# Reading a minibinder interface on an HD/PDEase domain protein

The target is an HD/PDEase domain-containing protein from Cyclobacteriaceae: MIDFEKIKQQIHHDILDQLPEYLTYHNPAHTEYVIEKSLFLAEVENVNKKDKELLRLAALFHDTGFIENPKNHEEIGCGIATDYLGDIISKEDLKKIHGMIMATKIPQSPTNQLERIIADADLEYLGTDDFERQGSALFEELKHFNPNFSEQAWNELQLTFLEKHHYHTEYCKKHRTPKKQENLQSVKKTLGLV

The starting design is a 73-residue minibinder: SLTPAERYYIRYREAQALFAAGQEQAAIDLLTRLLDDIFPAGDGSLAVVLDVMYQKHDFYQKHARDLARRGEN

Folding the sequences together gives this model.
Amino acid sequence: MIDFEKIKQQIHHDILDQLPEYLTYHNPAHTEYVIEKSLFLAEVENVNKKDKELLRLAALFHDTGFIENPKNHEEIGCGIATDYLGDIISKEDLKKIHGMIMATKIPQSPTNQLERIIADADLEYLGTDDFERQGSALFEELKHFNPNFSEQAWNELQLTFLEKHHYHTEYCKKHRTPKKQENLQSVKKTLGLV
Amino acid sequence: SLTPAERYYIRYREAQALFAAGQEQAAIDLLTRLLDDIFPAGDGSLAVVLDVMYQKHDFYQKHARDLARRGEN
């Protein structure tokens, strides 16, 4: 029996609220968003209660690795999940959580239903009205890591990323892809390509 | 033949090997040149660019700490 609210409170206290302020995208609000969207997609796909519990745990931990290093933060997050959950849940369930955390690493290669759900939840914003705001937050964050990173380079990377990205769940393919294509056209306009 | 991403990751892994061997500034310089090549070529992906940026930042911080310990900073 997992007390999710207790674990979430602990992870916020120990890790997420301690993240540097220059992480304008990979912040506690993003984690809460991914939890919310993961559970929404899980409901749409009739995921059972136990797997919904594993999914929200994976979403909670998926970016915790940023406390140590943005490089390989997904793998680090799997280690943190092991530290907090390893005495509470089975090794089999922990392995599922690790797979879901790793499925958020780009380029995304989910191999099962839960991994597809968290992967789409993590990049849902691409197909929403929030695209420009969240994209700007990520750009500002990346400029901390490379101050010479130009807006032109960022827009070109966004264009290529949007063109290569495809949602994994049937819900997002149907309901998020149309807006994602509109956002792609908006980036092309910014670049002078249309 | 190798894709652009595969060619970039070969250089990325070379930088990792240099750093592990103690050639920390050379590793940082290699990643800097890699970014300088990726952006004009226009064939880098977001995943490659993030990996290189994050690795360069990590190496830079570790190198600065190593220099401070040796009194070379």

The site on the target is largely hydrophobic. Its helices supply Leu142, Phe145, Ala153, Leu157 and Phe161, while its loops add Pro70, Ile106, Phe149 and the polar Asn69, Lys71 and Asn146. The binder meets this surface mainly with helix 3, from Leu46 to Asp58, helped by Phe39 in helix 2 and Tyr12 in helix 1.

Every structure described here, and every gain, loss or tie, is a computed estimate rather than a measurement.

## L50D and Y54R

Q: Binder Leu50 rests on target Ile106 and Leu142, and binder Tyr54 on target Pro70, Lys71 and Phe145. What happens when they become aspartate and arginine?

A: The variant ranks worse than the start and adopts a different pose. Asp50 forms salt bridges with target Lys37 and Arg176 and a hydrogen bond to Tyr171. Both new residues also lie near like charges on the target, Asp50 by Glu124 and Arg54 by Arg176. Charges probably suit the original hydrophobic site poorly, though the two effects cannot be separated.

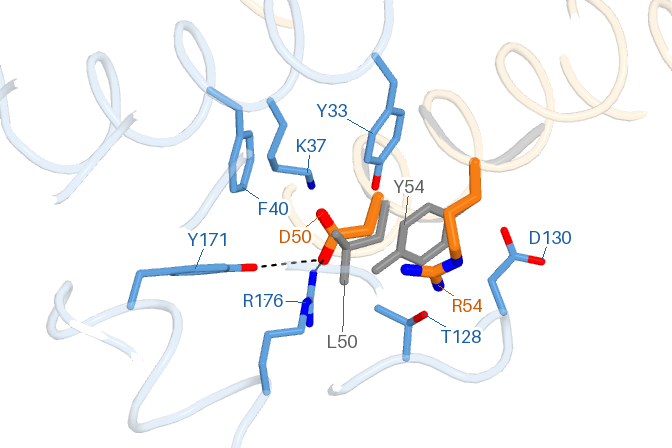
L50D and Y54R (old side chains gray, new orange), with the old binder laid onto the new pose and target residues including Lys37, Tyr171 and Arg176 in blue. Only one of the repeated predictions is pictured each time, with dashes for its possible hydrogen bonds; some don't hold up in repeat predictions, and the text doesn't count them.

## A47F

Q: The binder's small Ala47 touches target Ile106. How does a phenylalanine fare there?

A: It is expected to reduce affinity. The ring reaches target Ile106 and Pro107, and binder Asp51 gains a salt bridge with target Lys71. These added contacts do not explain the loss; perhaps the ring fits awkwardly against the loop.

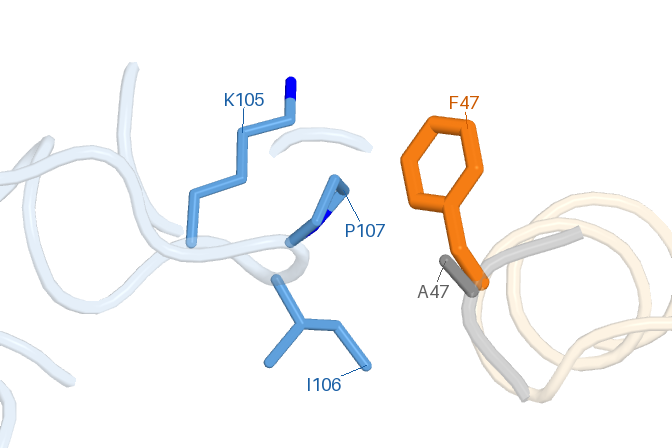
A47F beside target Lys105, Ile106 and Pro107.

## D58P

Q: Binder Asp58 hydrogen-bonds to target Asn69. What does proline do in its place?

A: The variant is far less likely to bind, by the model, which finds no reliable pose. Proline cannot make that side-chain bond and, lacking a backbone NH, probably also disturbs helix 3.

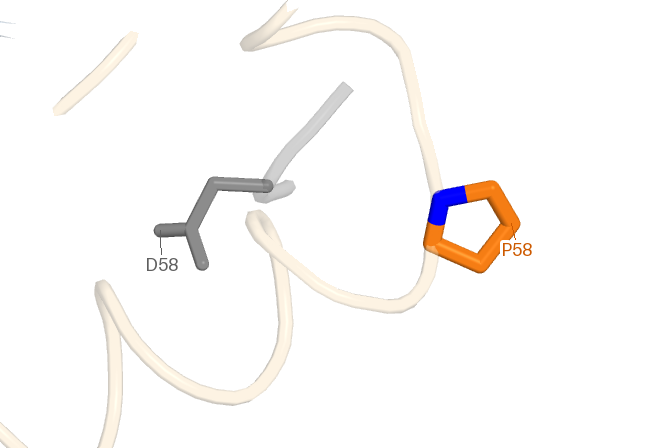
D58P, with the old binder laid onto the new pose.

## D58A

Q: Suppose the same Asp58, the partner of target Asn69, becomes alanine. What then?

A: This comes out behind the start in the prediction, and Ala58 keeps no lasting contact with the target. Since alanine suits a helix, the lost hydrogen bond is the likely cost. Proline's heavier penalty may reflect added backbone strain.

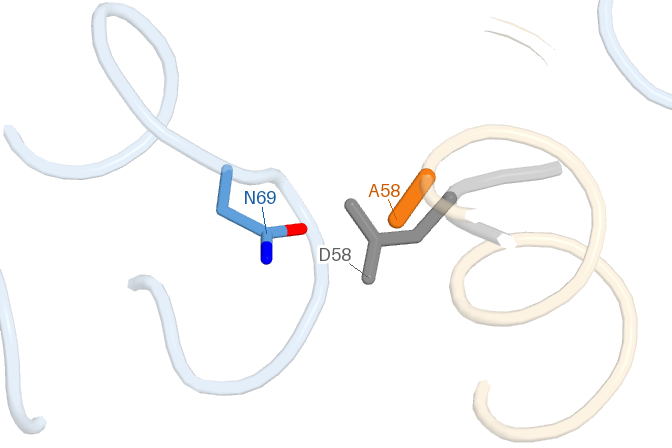
D58A beside target Asn69.

## K56R

Q: Lys56, on binder helix 3, has no consistent contact with the target. Does a swap to arginine, with the same charge, matter?

A: It is expected to enhance affinity, and this variant becomes the best design so far. Arg56 only grazes target Phe145, but its neighbours gain packing: binder Met53 on target Phe145, Tyr54 on target Phe66, and Asp58 on target Asn69. Binder Tyr12 loses its hydrogen bond to target Lys71. The benefit may come from a better seating of helix 3 as a whole.

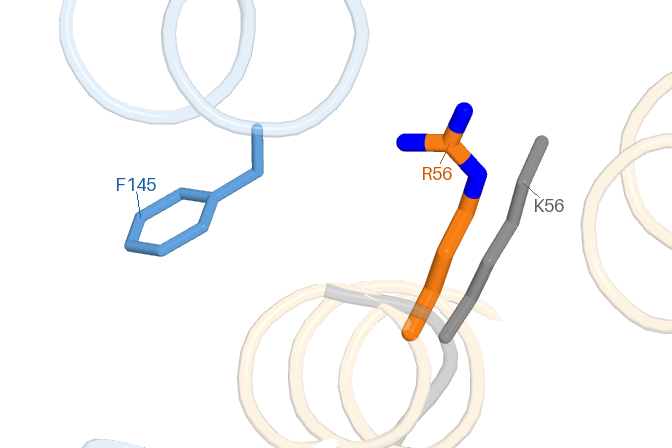
K56R beside target Phe145.

## V49M and M53V

Q: Binder Val49 sits against target Leu157, and binder Met53 against target Leu142, Phe145, Asn146 and Phe149. What if the two side chains trade places?

A: The result is expected to be a much weaker binder than the K56R design. Met49 adds target Leu142 and Phe149, but Val53 retains only Phe145. Elsewhere, binder Phe39 gains target Asn146, and Arg56 bonds to the backbone of target Phe145. A short, branched valine may leave too much space at position 53, although neither swap is tested alone.

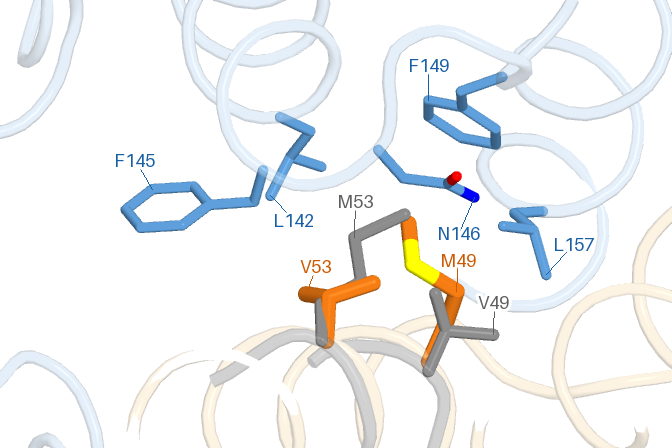
V49M and M53V among target Leu142, Phe145, Asn146, Phe149 and Leu157.

## Q55E

Q: Binder Gln55 lies against target Lys71. What comes of placing a negative glutamate there?

A: The variant ranks worse. Glu55 keeps the packing and forms a salt bridge with that lysine, while binder Tyr54 loses target Phe66. The charge pair may not repay the lost aromatic contact and the cost of shedding water.

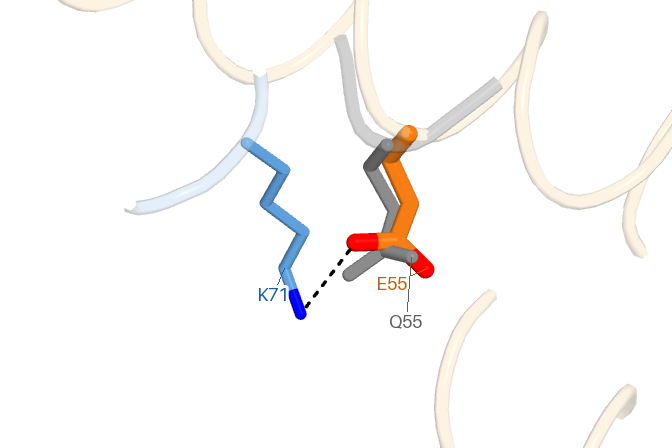
Q55E beside target Lys71.

## Y54E

Q: Binder Tyr54 now nestles among target Phe66, Pro70, Lys71 and Phe145. How does glutamate do in this spot?

A: It falls far behind in the prediction, with no dependable pose. Despite the nearby lysine, this mostly nonpolar pocket probably needs a broad ring and disfavors a buried charge.

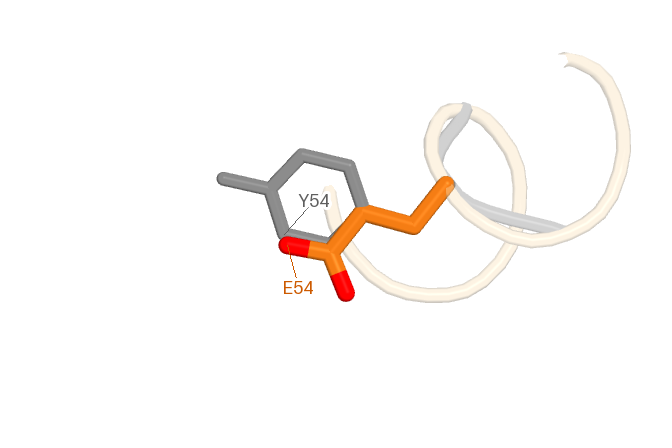
Y54E, with the old binder laid onto the new pose.

## M53F

Q: Binder Met53 contacts target Leu142, Phe145, Asn146 and Phe149. What changes with phenylalanine?

A: The variant is more likely to bind, by the model, so M53F joins K56R in the best design so far. Phe53 has the same partners, while binder Asp58 loses its packing on target Asn69. A rigid ring plausibly fits beside the target's phenylalanines better than flexible methionine does.

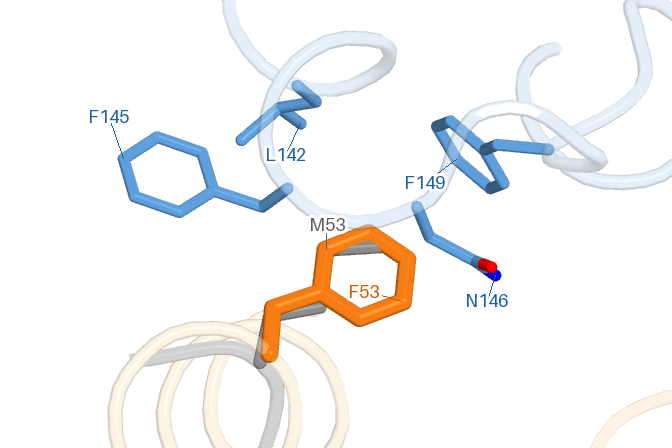
M53F among target Leu142, Phe145, Asn146 and Phe149.

## A47T and D58A

Q: Binder Ala47 leans on target Ile106, and binder Asp58 now only brushes target Asn69. What if they become threonine and alanine?

A: Together they are expected to reduce affinity. Thr47 makes faint contact with target Ile106 and Pro107, and Ala58 has no steady partner. This agrees with the earlier swaps at both positions, but each one's share is unknown.

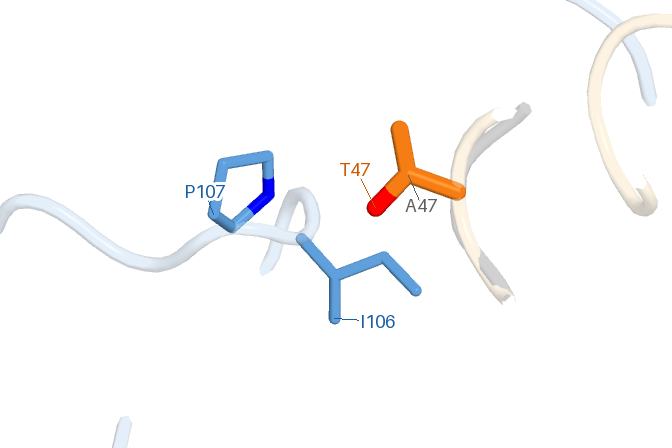
A47T beside target Ile106 and Pro107.

## Y54W

Q: Return to binder Tyr54, set against target Phe66, Pro70, Lys71 and Phe145. How does tryptophan compare?

A: The two rank about level, and tyrosine stays. Trp54 keeps those partners and adds target His73. The pocket seems to accept either large aromatic ring, with no clear reward for extra reach.

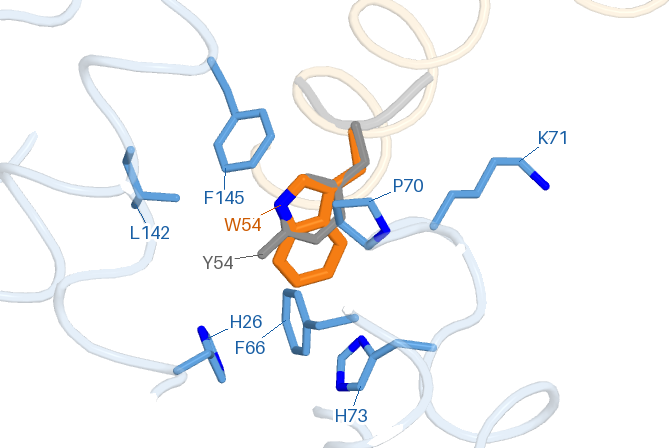
Y54W with target residues including Phe66, Pro70, Lys71, His73 and Phe145.

## V49A and Y54M

Q: Binder Val49 covers target Leu157, while binder Tyr54 fills the pocket by target Phe66 and Phe145. What follows from alanine at 49 and methionine at 54?

A: The variant ranks far worse, and the model cannot place it with confidence. Both side chains are nonpolar but smaller, which suggests that size and shape matter too. Either swap could be responsible.

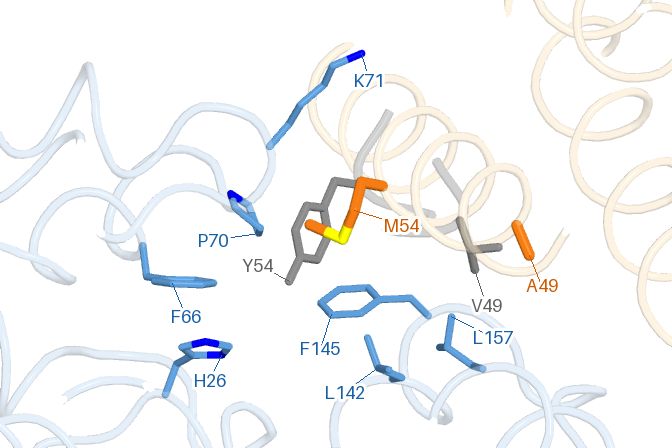
V49A and Y54M with target residues including Phe66, Pro70, Phe145 and Leu157.

## L50Y

Q: Binder Leu50 meets target Ile106 and Leu142. What does tyrosine do here?

A: It is expected to reduce affinity greatly. Tyr50 keeps target Leu142 but exchanges Ile106 for Leu138. The contacts alone hardly explain so large a drop; the bulkier ring and its hydroxyl may fit poorly where leucine sits.

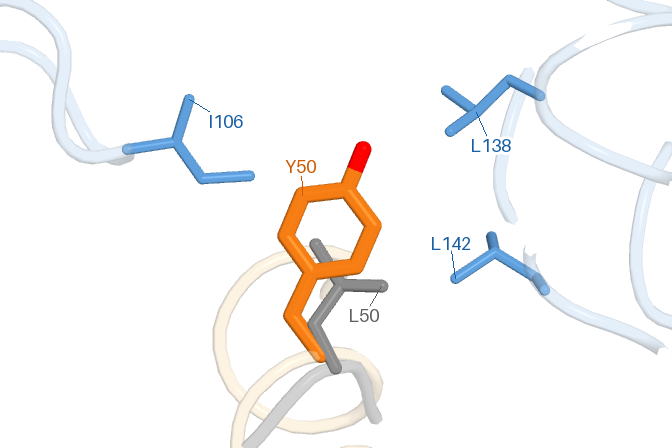
L50Y among target Ile106, Leu138 and Leu142.

## F53Y and R56S

Q: Binder Phe53 presses on target Leu142, Phe145, Asn146 and Phe149, and binder Arg56 skims target Phe145 and Asn146. What if they become tyrosine and serine?

A: Binding is far less likely, by the model, and no trustworthy pose emerges. Burying a hydroxyl at 53 may be costly, as may losing arginine's reach and helix preference at 56. The pair does not tell us which matters more.

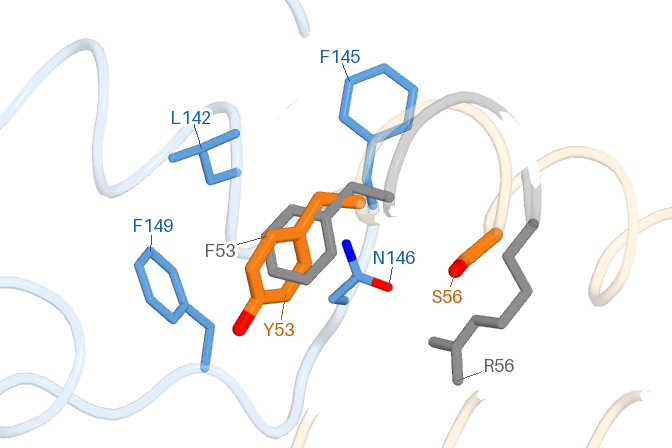
F53Y and R56S with target Leu142, Phe145, Asn146 and Phe149.

## L30A and Y60R

Q: Neither Leu30 in binder helix 2 nor Tyr60 in helix 3 holds a steady contact with the target. What do alanine at 30 and arginine at 60 bring?

A: The variant comes out ahead in the prediction, and both swaps are kept. Ala30 still has no steady target contact, and Arg60 just reaches target Phe145. So little contact leaves the gain unexplained, and neither swap can take the credit alone.

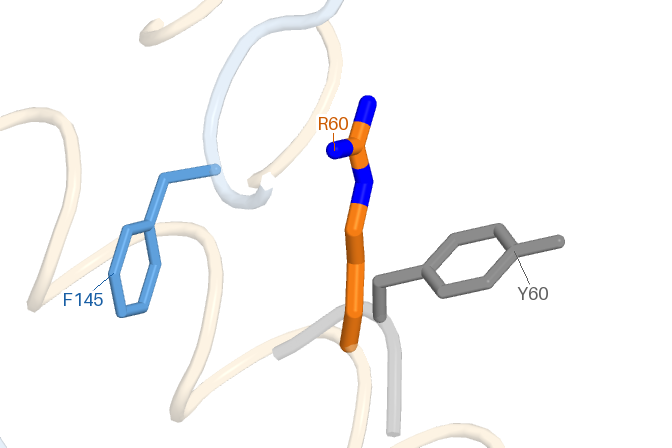
Y60R beside target Phe145.

## What this target wants from a binder

The best design overall carries L30A, M53F, K56R and Y60R. It ranks far better than the start, and its interface is predicted with confidence.

Its sequence is: SLTPAERYYIRYREAQALFAAGQEQAAIDALTRLLDDIFPAGDGSLAVVLDVFYQRHDFRQKHARDLARRGEN

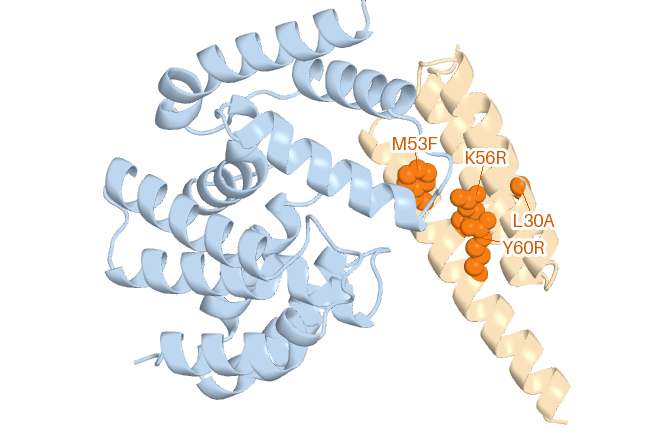
The final complex, with the target pale blue, the binder pale orange and the side chains that differ from the start as orange spheres.

The predictions favor a well-fitted hydrophobic face on binder helix 3. At its centre they prefer leucine at 50 against target Leu142, phenylalanine at 53 against target Phe145 and Phe149, and tyrosine or tryptophan at 54 against target Phe66, Pro70, Lys71 and Phe145. Alanine is the preferred residue at 47, beside target Ile106. Binder Phe39, Leu46 and Val49 extend the nonpolar surface, though none is varied alone.

At the rim, the predictions favor polar side chains: glutamine at 55 against target Lys71, aspartate at 58 bonding to target Asn69, and arginine at 56, which in the final model bonds to target Asn146 and the backbone of Phe145. Ala30 and Arg60 are supported only as a pair.

They disfavor charges in the hydrophobic centre, smaller side chains at 53 or 54, extra bulk at 47 or 50, and proline at 58. Added contacts, even salt bridges, do not by themselves raise predicted affinity.